The target is an FHA domain-containing protein from Gammaproteobacteria, and the sequence used here may be one domain of it.

Target sequence: MAALIQIRNNVEGVKVFLSGDSYSLGRGDDNDIVVNDDLASREHALIERVAVLGKDAAVRYIIRDLGSTNGTFVNHKQISEQALNDGDVIRLGQTFLRFSLHEQGDPAETKVIRKTIIPGVFITTEKK

The starting design is an 81-residue helical minibinder: NLPSPEEIMARLEKTKGKLEKSQEFSDYLEARLEQLKYDPKAALRFLDELRRVIEGIGDEEYDEALSMVQDRKNYVRRKAQ

Modelled complex:
Amino acid sequence: MAALIQIRNNVEGVKVFLSGDSYSLGRGDDNDIVVNDDLASREHALIERVAVLGKDAAVRYIIRDLGSTNGTFVNHKQISEQALNDGDVIRLGQTFLRFSLHEQGDPAETKVIRKTIIPGVFITTEKK
Amino acid sequence: NLPSPEEIMARLEKTKGKLEKSQEFSDYLEARLEQLKYDPKAALRFLDELRRVIEGIGDEEYDEALSMVQDRKNYVRRKAQ
Repeated sequence: MAALIQIRNNVEGVKVFLSGDSYSLGRGDDNDIVVNDDLASREHALIERVAVLGKDAAVRYIIRDLGSTNGTFVNHKQISEQALNDGDVIRLGQTFLRFSLHEQGDPAETKVIRKTIIPGVFITTEKK
Repeated sequence: NLPSPEEIMARLEKTKGKLEKSQEFSDYLEARLEQLKYDPKAALRFLDELRRVIEGIGDEEYDEALSMVQDRKNYVRRKAQ
């Protein structure tokens, strides 16, 4: 299952499973993934799951910058819109997230995570 | 004490891995700006010095680092006003 994994100081943090069709990322409370990072924009980036036309059941994940102040970076390069590959590193502000296609799915871990805490950025959910 | 702009860039050159370089540089900026949090003029002078050192190298490998410096300059300016 596809997931975003928080990375800080070579330590993996919370996993966000991308089971839905789209996930907004940003500092604002109304994003699907809330990034508590003063260098992130309120509405910073969007990740969308899209079907690949002409291929059996294949999906692709696309990240798009939403006109952020400081830009969205994939593998250390600023992007406007780009497909995500397994192992790609996403940076917004000073927050680093790894994209993974092969995380183990846990029904208890598929919940939407809505908060990140500074420092040692964590993506947490208050919904239970 | 924290390394100078020249010293941090020399350390990054020796650091293996792009992610490790990026996170090390991000951590350095955070530490230096924490040190200067009550003196925004000094923070801006430091960021300008660091930018000039990176630009003097002129290597595309450090384009992300330059972007990080600019992000912090914008933040410090916004917060000072």

The site spans strands and loops of the target. The binder's helix 2 lies against target strand residues I7, R8, V89 and F96. Its helix 4 meets the target's R91 and loop residues D38, L39, N70 and Q94, and both helices reach the target's H76.

Every structure and binding outcome here is a computer prediction, not a measurement. Each candidate edits the binder and is compared with the template, the best design so far, which at first is the starting design.

## Candidate 1: D71K

D71, on helix 4, rests against the target's N70, and lysine reverses its charge. Does D71K represent a predicted improvement in binding?

Result: No, a large predicted regression, and the template stays. The model cannot place the binder reliably. The target's R91 is nearby and may repel a positive side chain.

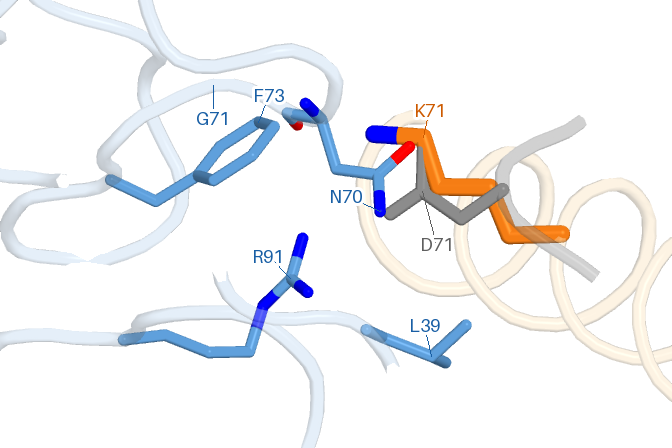
D71K near the target's N70 and R91, with the old side chain gray, the new one orange and target residues blue. Throughout, dashed lines are the polar contacts of just the one model drawn; the text goes by what most predictions agree on, which may be fewer bonds.

## Candidate 2: E64W

E64, on helix 4, lies against the target's H76 and R91, hydrogen bonding to the first and forming a salt bridge with the second. Does E64W gain or lose predicted affinity?

Result: It loses a great deal of predicted affinity, and no dependable pose emerges. Tryptophan is bulky and uncharged, so it probably cannot replace those polar links.

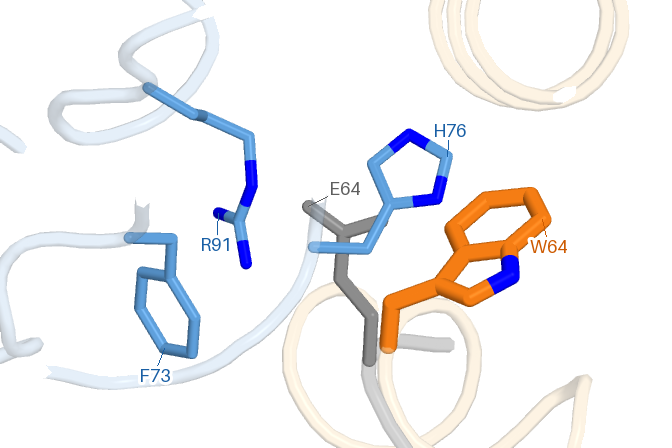
E64W with the target's F73, H76 and R91.

## Candidate 3: D71R and N74R

Two arginines enter helix 4, replacing D71, which contacts the target's N70, and N74, which only grazes it. Could you say whether the modelled binder now attaches better?

Result: No, it is predicted to attach far less well, in an uncertain position. Positive charge near the target's R91 is again a suspect, though the two edits cannot be separated.

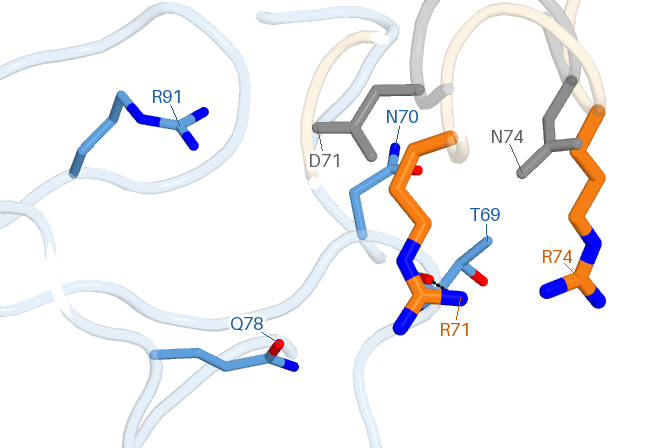
D71R and N74R with the target's T69, N70 and R91.

## Candidate 4: K18P and S22H

On helix 2, K18 leans on the target's H76 and S22 on its F96. With K18P and S22H, would you predict a stronger or weaker binder?

Result: Much weaker by prediction, with no trustworthy pose. Proline tends to break helices and histidine needs more room than serine, so either edit could be responsible.

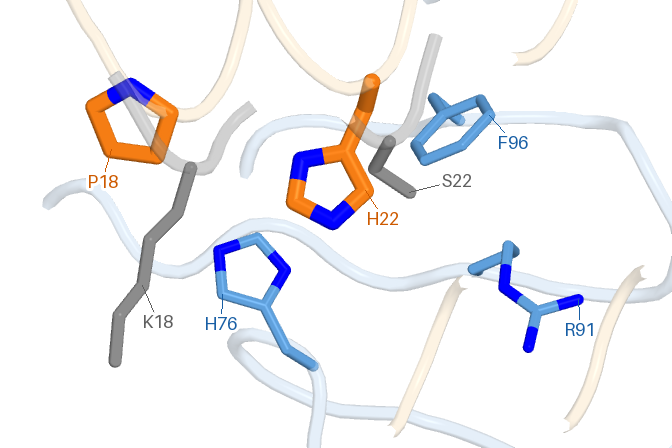
K18P and S22H with the target's H76, R91 and F96.

## Candidate 5: E20V and S22Y

E20, on helix 2, brushes the target's N10, while S22 sits against the target's F96. Should we expect E20V and S22Y to leave binding intact, or change it?

Result: Change it, much for the worse in the prediction, which settles on no clear pose. A ring at position 22 may crowd the interface, but valine, a poor helix former, could contribute.

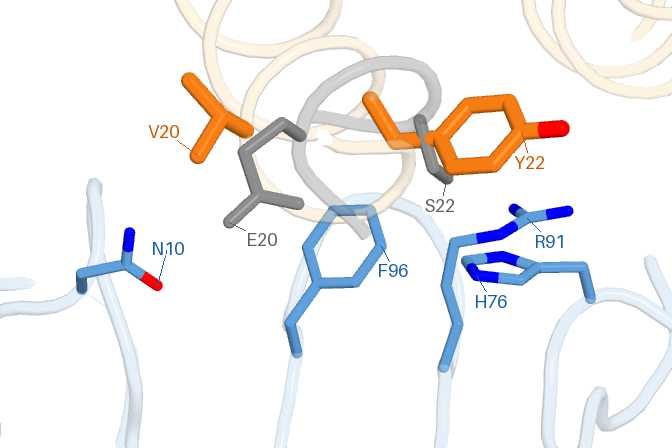
E20V and S22Y with the target's N10, H76 and F96.

## Candidate 6: K73I

K73, on helix 4, makes no lasting contact with the target. Does K73I represent an improvement in predicted binding?

Result: No, a predicted regression, though milder than the earlier ones. I73 also stays clear of the target, and the binder's S26 gains a hydrogen bond to the target's Q94. These contacts do not explain the loss, and the edit is dropped.

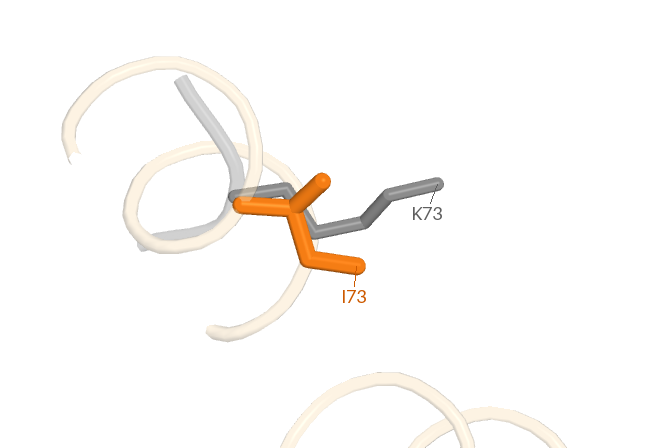
K73I, with no target residue close enough to be drawn.

## Candidate 7: E64L

Leucine, closer to glutamate in size than tryptophan is, replaces the residue that bonds to the target's H76 and R91. Is E64L predicted to gain or lose affinity?

Result: It loses predicted affinity heavily, and its placement is unresolved. Since a modest side chain fares badly too, the missing polar bonds look like a better explanation than bulk.

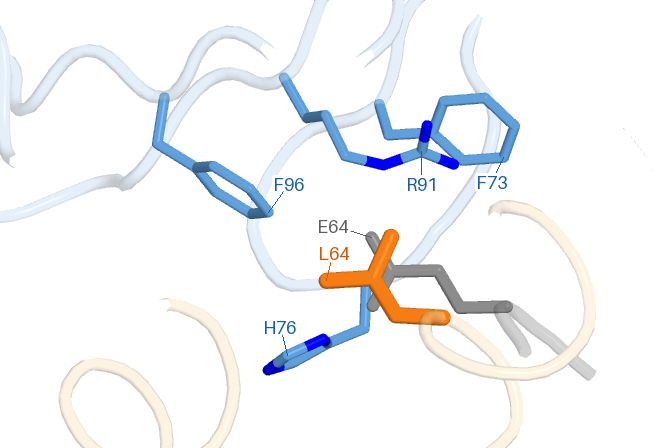
E64L with the target's F73, H76 and R91.

## Candidate 8: D71N

Asparagine keeps the shape of D71, beside the target's N70, but removes its charge. Can you say whether the binder is expected to attach better after D71N?

Result: No, it attaches far less well in the model, which finds no convincing pose. Repulsion cannot account for a neutral replacement. The negative charge itself probably matters, perhaps by complementing the target's nearby R91.

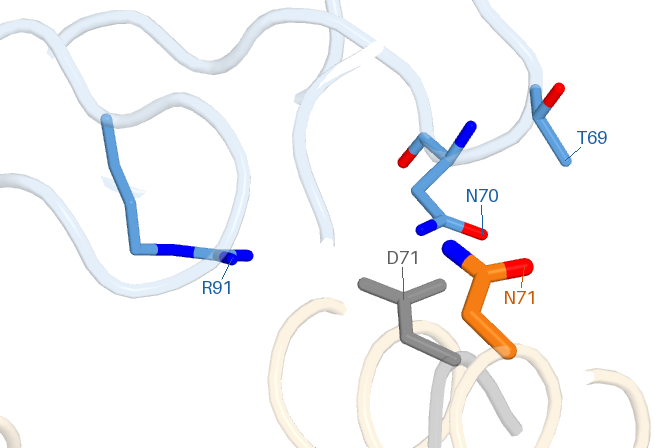
D71N laid onto the template's pose, with the target's T69, N70 and R91.

## Candidate 9: E64F and D71V

Both acids become hydrophobic: E64, partner of the target's H76 and R91, and D71, neighbor of its N70. Would you call the modelled result a stronger or weaker binder?

Result: Far weaker, as predicted, and without a reliable pose. Neither edit is isolated, but the loss fits the idea that this part of the target prefers carboxylates.

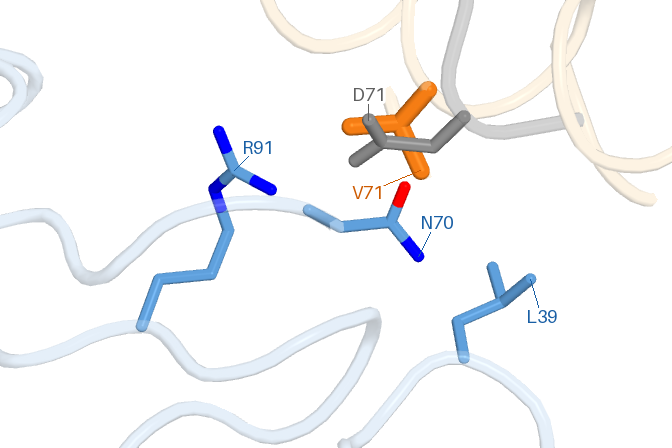
D71V with the target's L39, N70 and R91.

## Candidate 10: Q23M

Q23, on helix 2, hydrogen bonds to the backbone of the target's I7 and touches its F96. Should we expect Q23M to leave binding intact, or change it?

Result: Change it, for the better by prediction, so Q23M enters the template. M23 gives up the hydrogen bond and nestles against the target's N10 and F96. A flexible, nonpolar side chain probably suits the phenylalanine ring well enough to outweigh the lost bond.

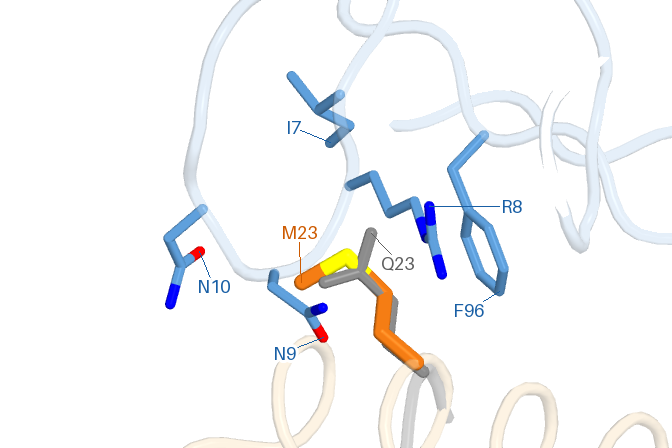
Q23M with the target's I7, N10 and F96.

## Candidate 11: M23R and M68R

M23 contacts the target's N10 and F96, while M68, on helix 4, lies along the target's R91. Does changing both to arginine improve predicted binding?

Result: No, it is a large predicted regression with no settled pose, and both methionines stay. One edit puts charge beside an aromatic patch and the other beside a like charge. Either could do the damage.

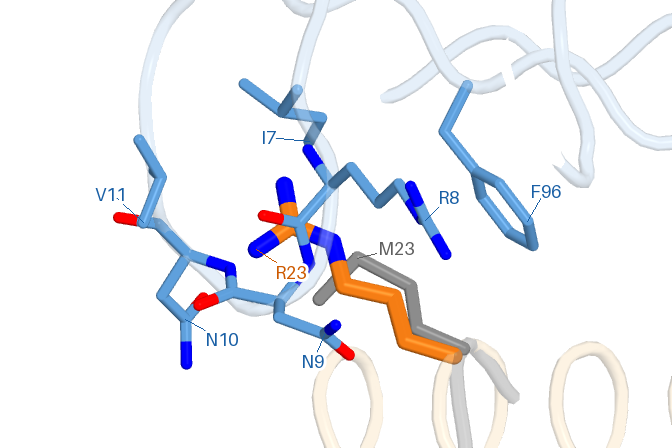
M23R laid onto the template's pose, with the target's I7, R8, N10 and F96.

## Candidate 12: L19R

In the current template, L19 on helix 2 fits among the target's I7, H76, V89 and F96. Does L19R gain or lose computed affinity?

Result: It loses much of its computed affinity, and the binder's position becomes uncertain. These surroundings are mostly hydrophobic, so burying a strongly polar group there is likely to be costly.

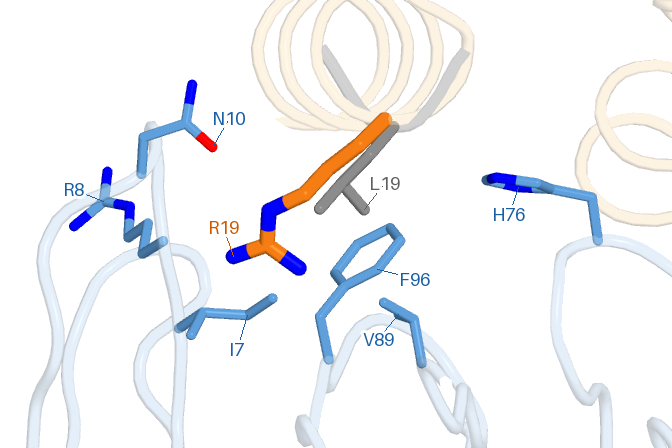
L19R laid onto the template's pose, with the target's I7, H76, V89 and F96.

## Candidate 13: L19Q

Glutamine, uncharged and nearer leucine's size, takes the same spot among the target's I7, H76, V89 and F96. Could you say whether the modelled binder attaches better after L19Q?

Result: No, it is predicted to attach much less well, again without a credible pose. Taken with L19R, this suggests that the patch needs a nonpolar partner, and that merely avoiding charge is not enough.

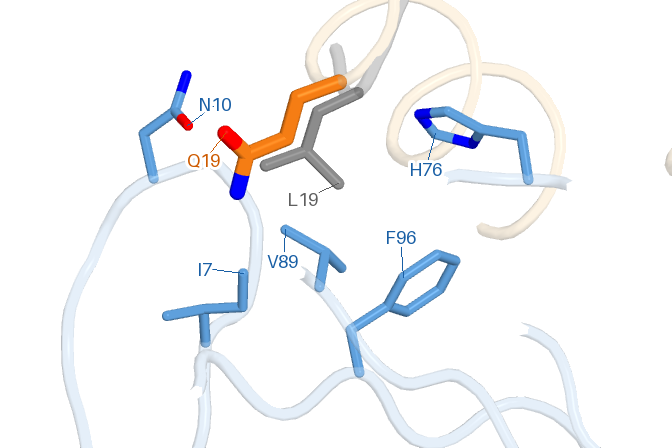
L19Q laid onto the template's pose, with the target's I7, H76, V89 and F96.

## Candidate 14: S22K and E64Q

In this template, S22 touches the target's F96 and hydrogen bonds to its H76. E64 also bonds to that histidine and pairs with the target's R91. Would S22K and E64Q make a stronger or weaker predicted binder?

Result: A far weaker one in the prediction, with no firm placement. Glutamine cannot form the salt bridge, and lysine may be too long for serine's space. The blame cannot be divided.

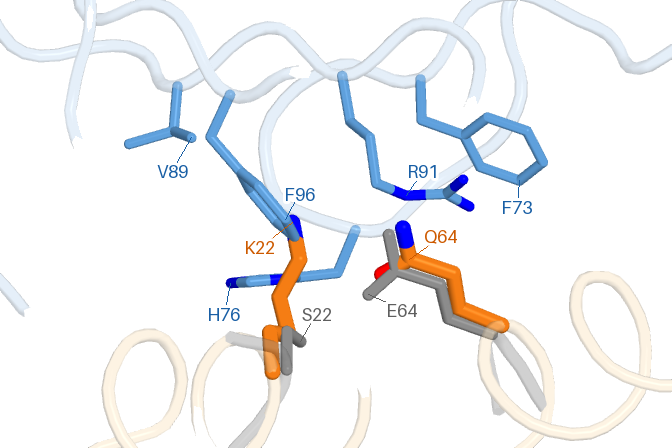
S22K and E64Q laid onto the template's pose, with the target's H76, R91 and F96.

## Candidate 15: R72Q

R72, on helix 4, rests on the target's L39 and hydrogen bonds to its Q94. Should we expect R72Q to leave binding intact, or change it?

Result: Leave it essentially intact, by prediction, and the template keeps R72. Q72 makes the same contacts. A long side chain with a polar tip seems sufficient here, with or without a charge.

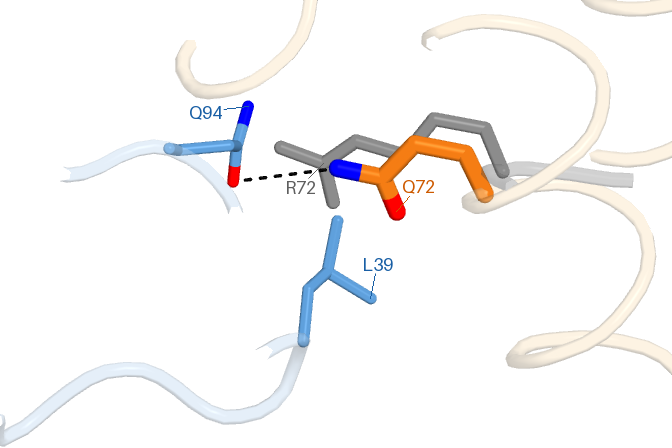
R72Q with the target's L39 and Q94.

## Candidate 16: E20D

E20 only skims the target's N10, and aspartate shortens it while keeping the charge. Does E20D represent a predicted improvement?

Result: No; predicted binding is neither better nor worse, and E20 stays. D20 skims the target's N10 just as lightly, so this conservative edit probably has little to disturb.

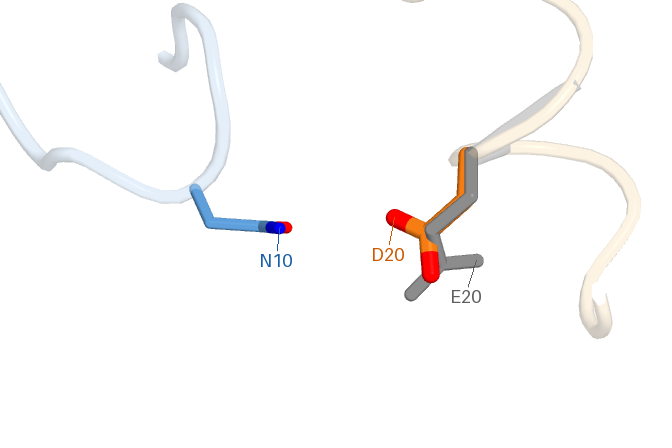
E20D with the target's N10.

## Candidate 17: E30Y and K79L

E30, on helix 2, forms a salt bridge with the target's R8 in the starting design, but in this template it only brushes the target's Q94 and P119. K79, on helix 4, has no persistent target contact. Do E30Y and K79L gain or lose predicted affinity?

Result: They gain a great deal of predicted affinity, and both join the template. Y30 lies against the target's Q94 and V121, while L79 stays off the interface. The binder's S26 gains backbone and side-chain hydrogen bonding with the target's Q94, and its S67 bonds to the target's R91. The ring may fill space the acid left open and help seat the helices, but neither edit is tested alone.

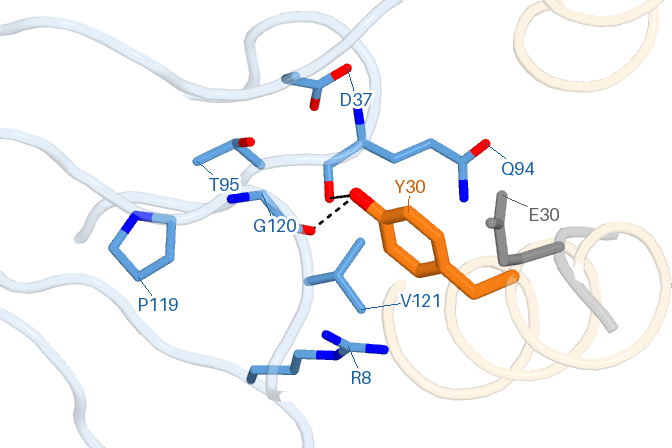
E30Y with the target's R8, Q94, P119 and V121.

## Candidate 18: E64L

Leucine is tried on the new template, where E64 still bonds to the target's H76 and R91. Can you say whether the binder is predicted to attach better after E64L?

Result: No, predicted attachment is far poorer, and the model loses track of the pose. The added contacts elsewhere apparently cannot stand in for this glutamate.

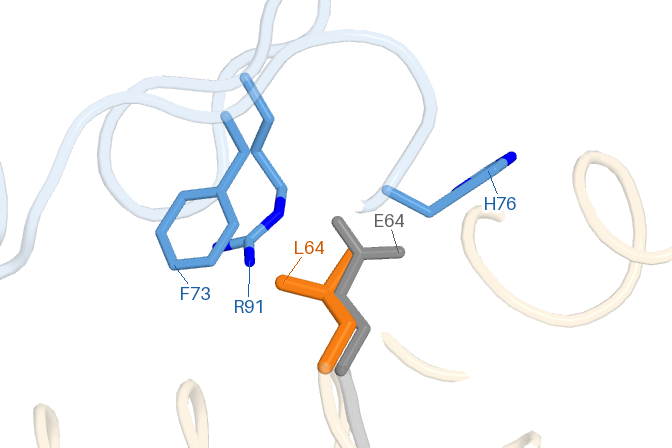
E64L laid onto the template's pose, with the target's F73, H76 and R91.

## Candidate 19: Y30D

Y30 lies against the target's Q94 and V121, and aspartate puts a short acid in its place. With Y30D, would you predict a stronger or weaker binder?

Result: Much weaker by prediction, with no secure pose, so Y30 stays. Aspartate probably cannot cover the surface that the ring does, and it brings charge near the target's D37. This supports a role for Y30 without showing what L79 contributes.

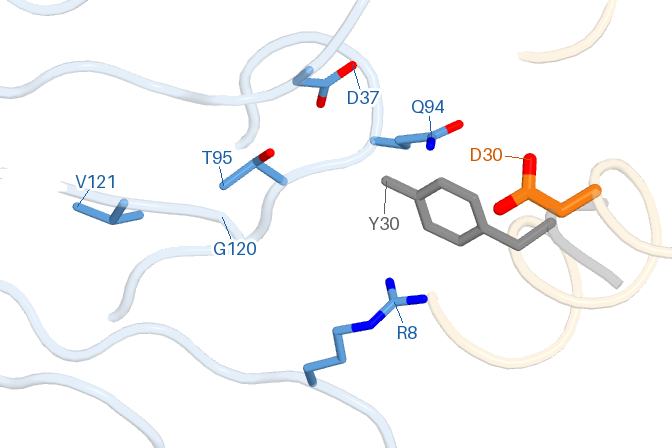
Y30D with the target's D37, Q94 and V121.

## The final design

The best design is candidate 17, which carries Q23M, E30Y and K79L. It is predicted to bind far better than the starting design, with a confidently modelled interface.

Final sequence: NLPSPEEIMARLEKTKGKLEKSMEFSDYLYARLEQLKYDPKAALRFLDELRRVIEGIGDEEYDEALSMVQDRKNYVRRLAQ

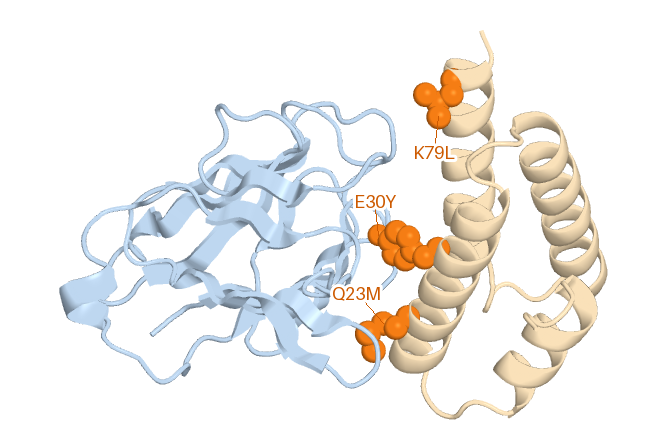
The final complex, with the target pale blue, the binder pale orange and side chains that differ from the start as orange spheres.

## What this target wants

On the binder's helix 2, the predictions favor nonpolar side chains facing the target's strands: L19 against V89 and F96, and M23 against I7 and F96. They also favor Y30 against the target's Q94 and V121. Small S22 appears to suit its place beside the target's F96, although larger residues are tried only alongside other edits. In the final model, the binder's S26 bonds to the target's Q94, and its D27 to the target's R8 and N9.

On helix 4, they favor acids: E64 for the target's H76 and R91, and D71 beside its N70. The binder's S67 and M68 also meet that arginine, and its Y75 covers the target's D38 and L39. Binder position 72 accepts arginine or glutamine, and position 20 accepts either acid.

The predictions argue against removing the charge at binder position 64 or 71, placing a polar residue at 19, or putting aspartate at 30. Positions away from the interface call for care too, since K73I lowers predicted binding without any steady contact with the target.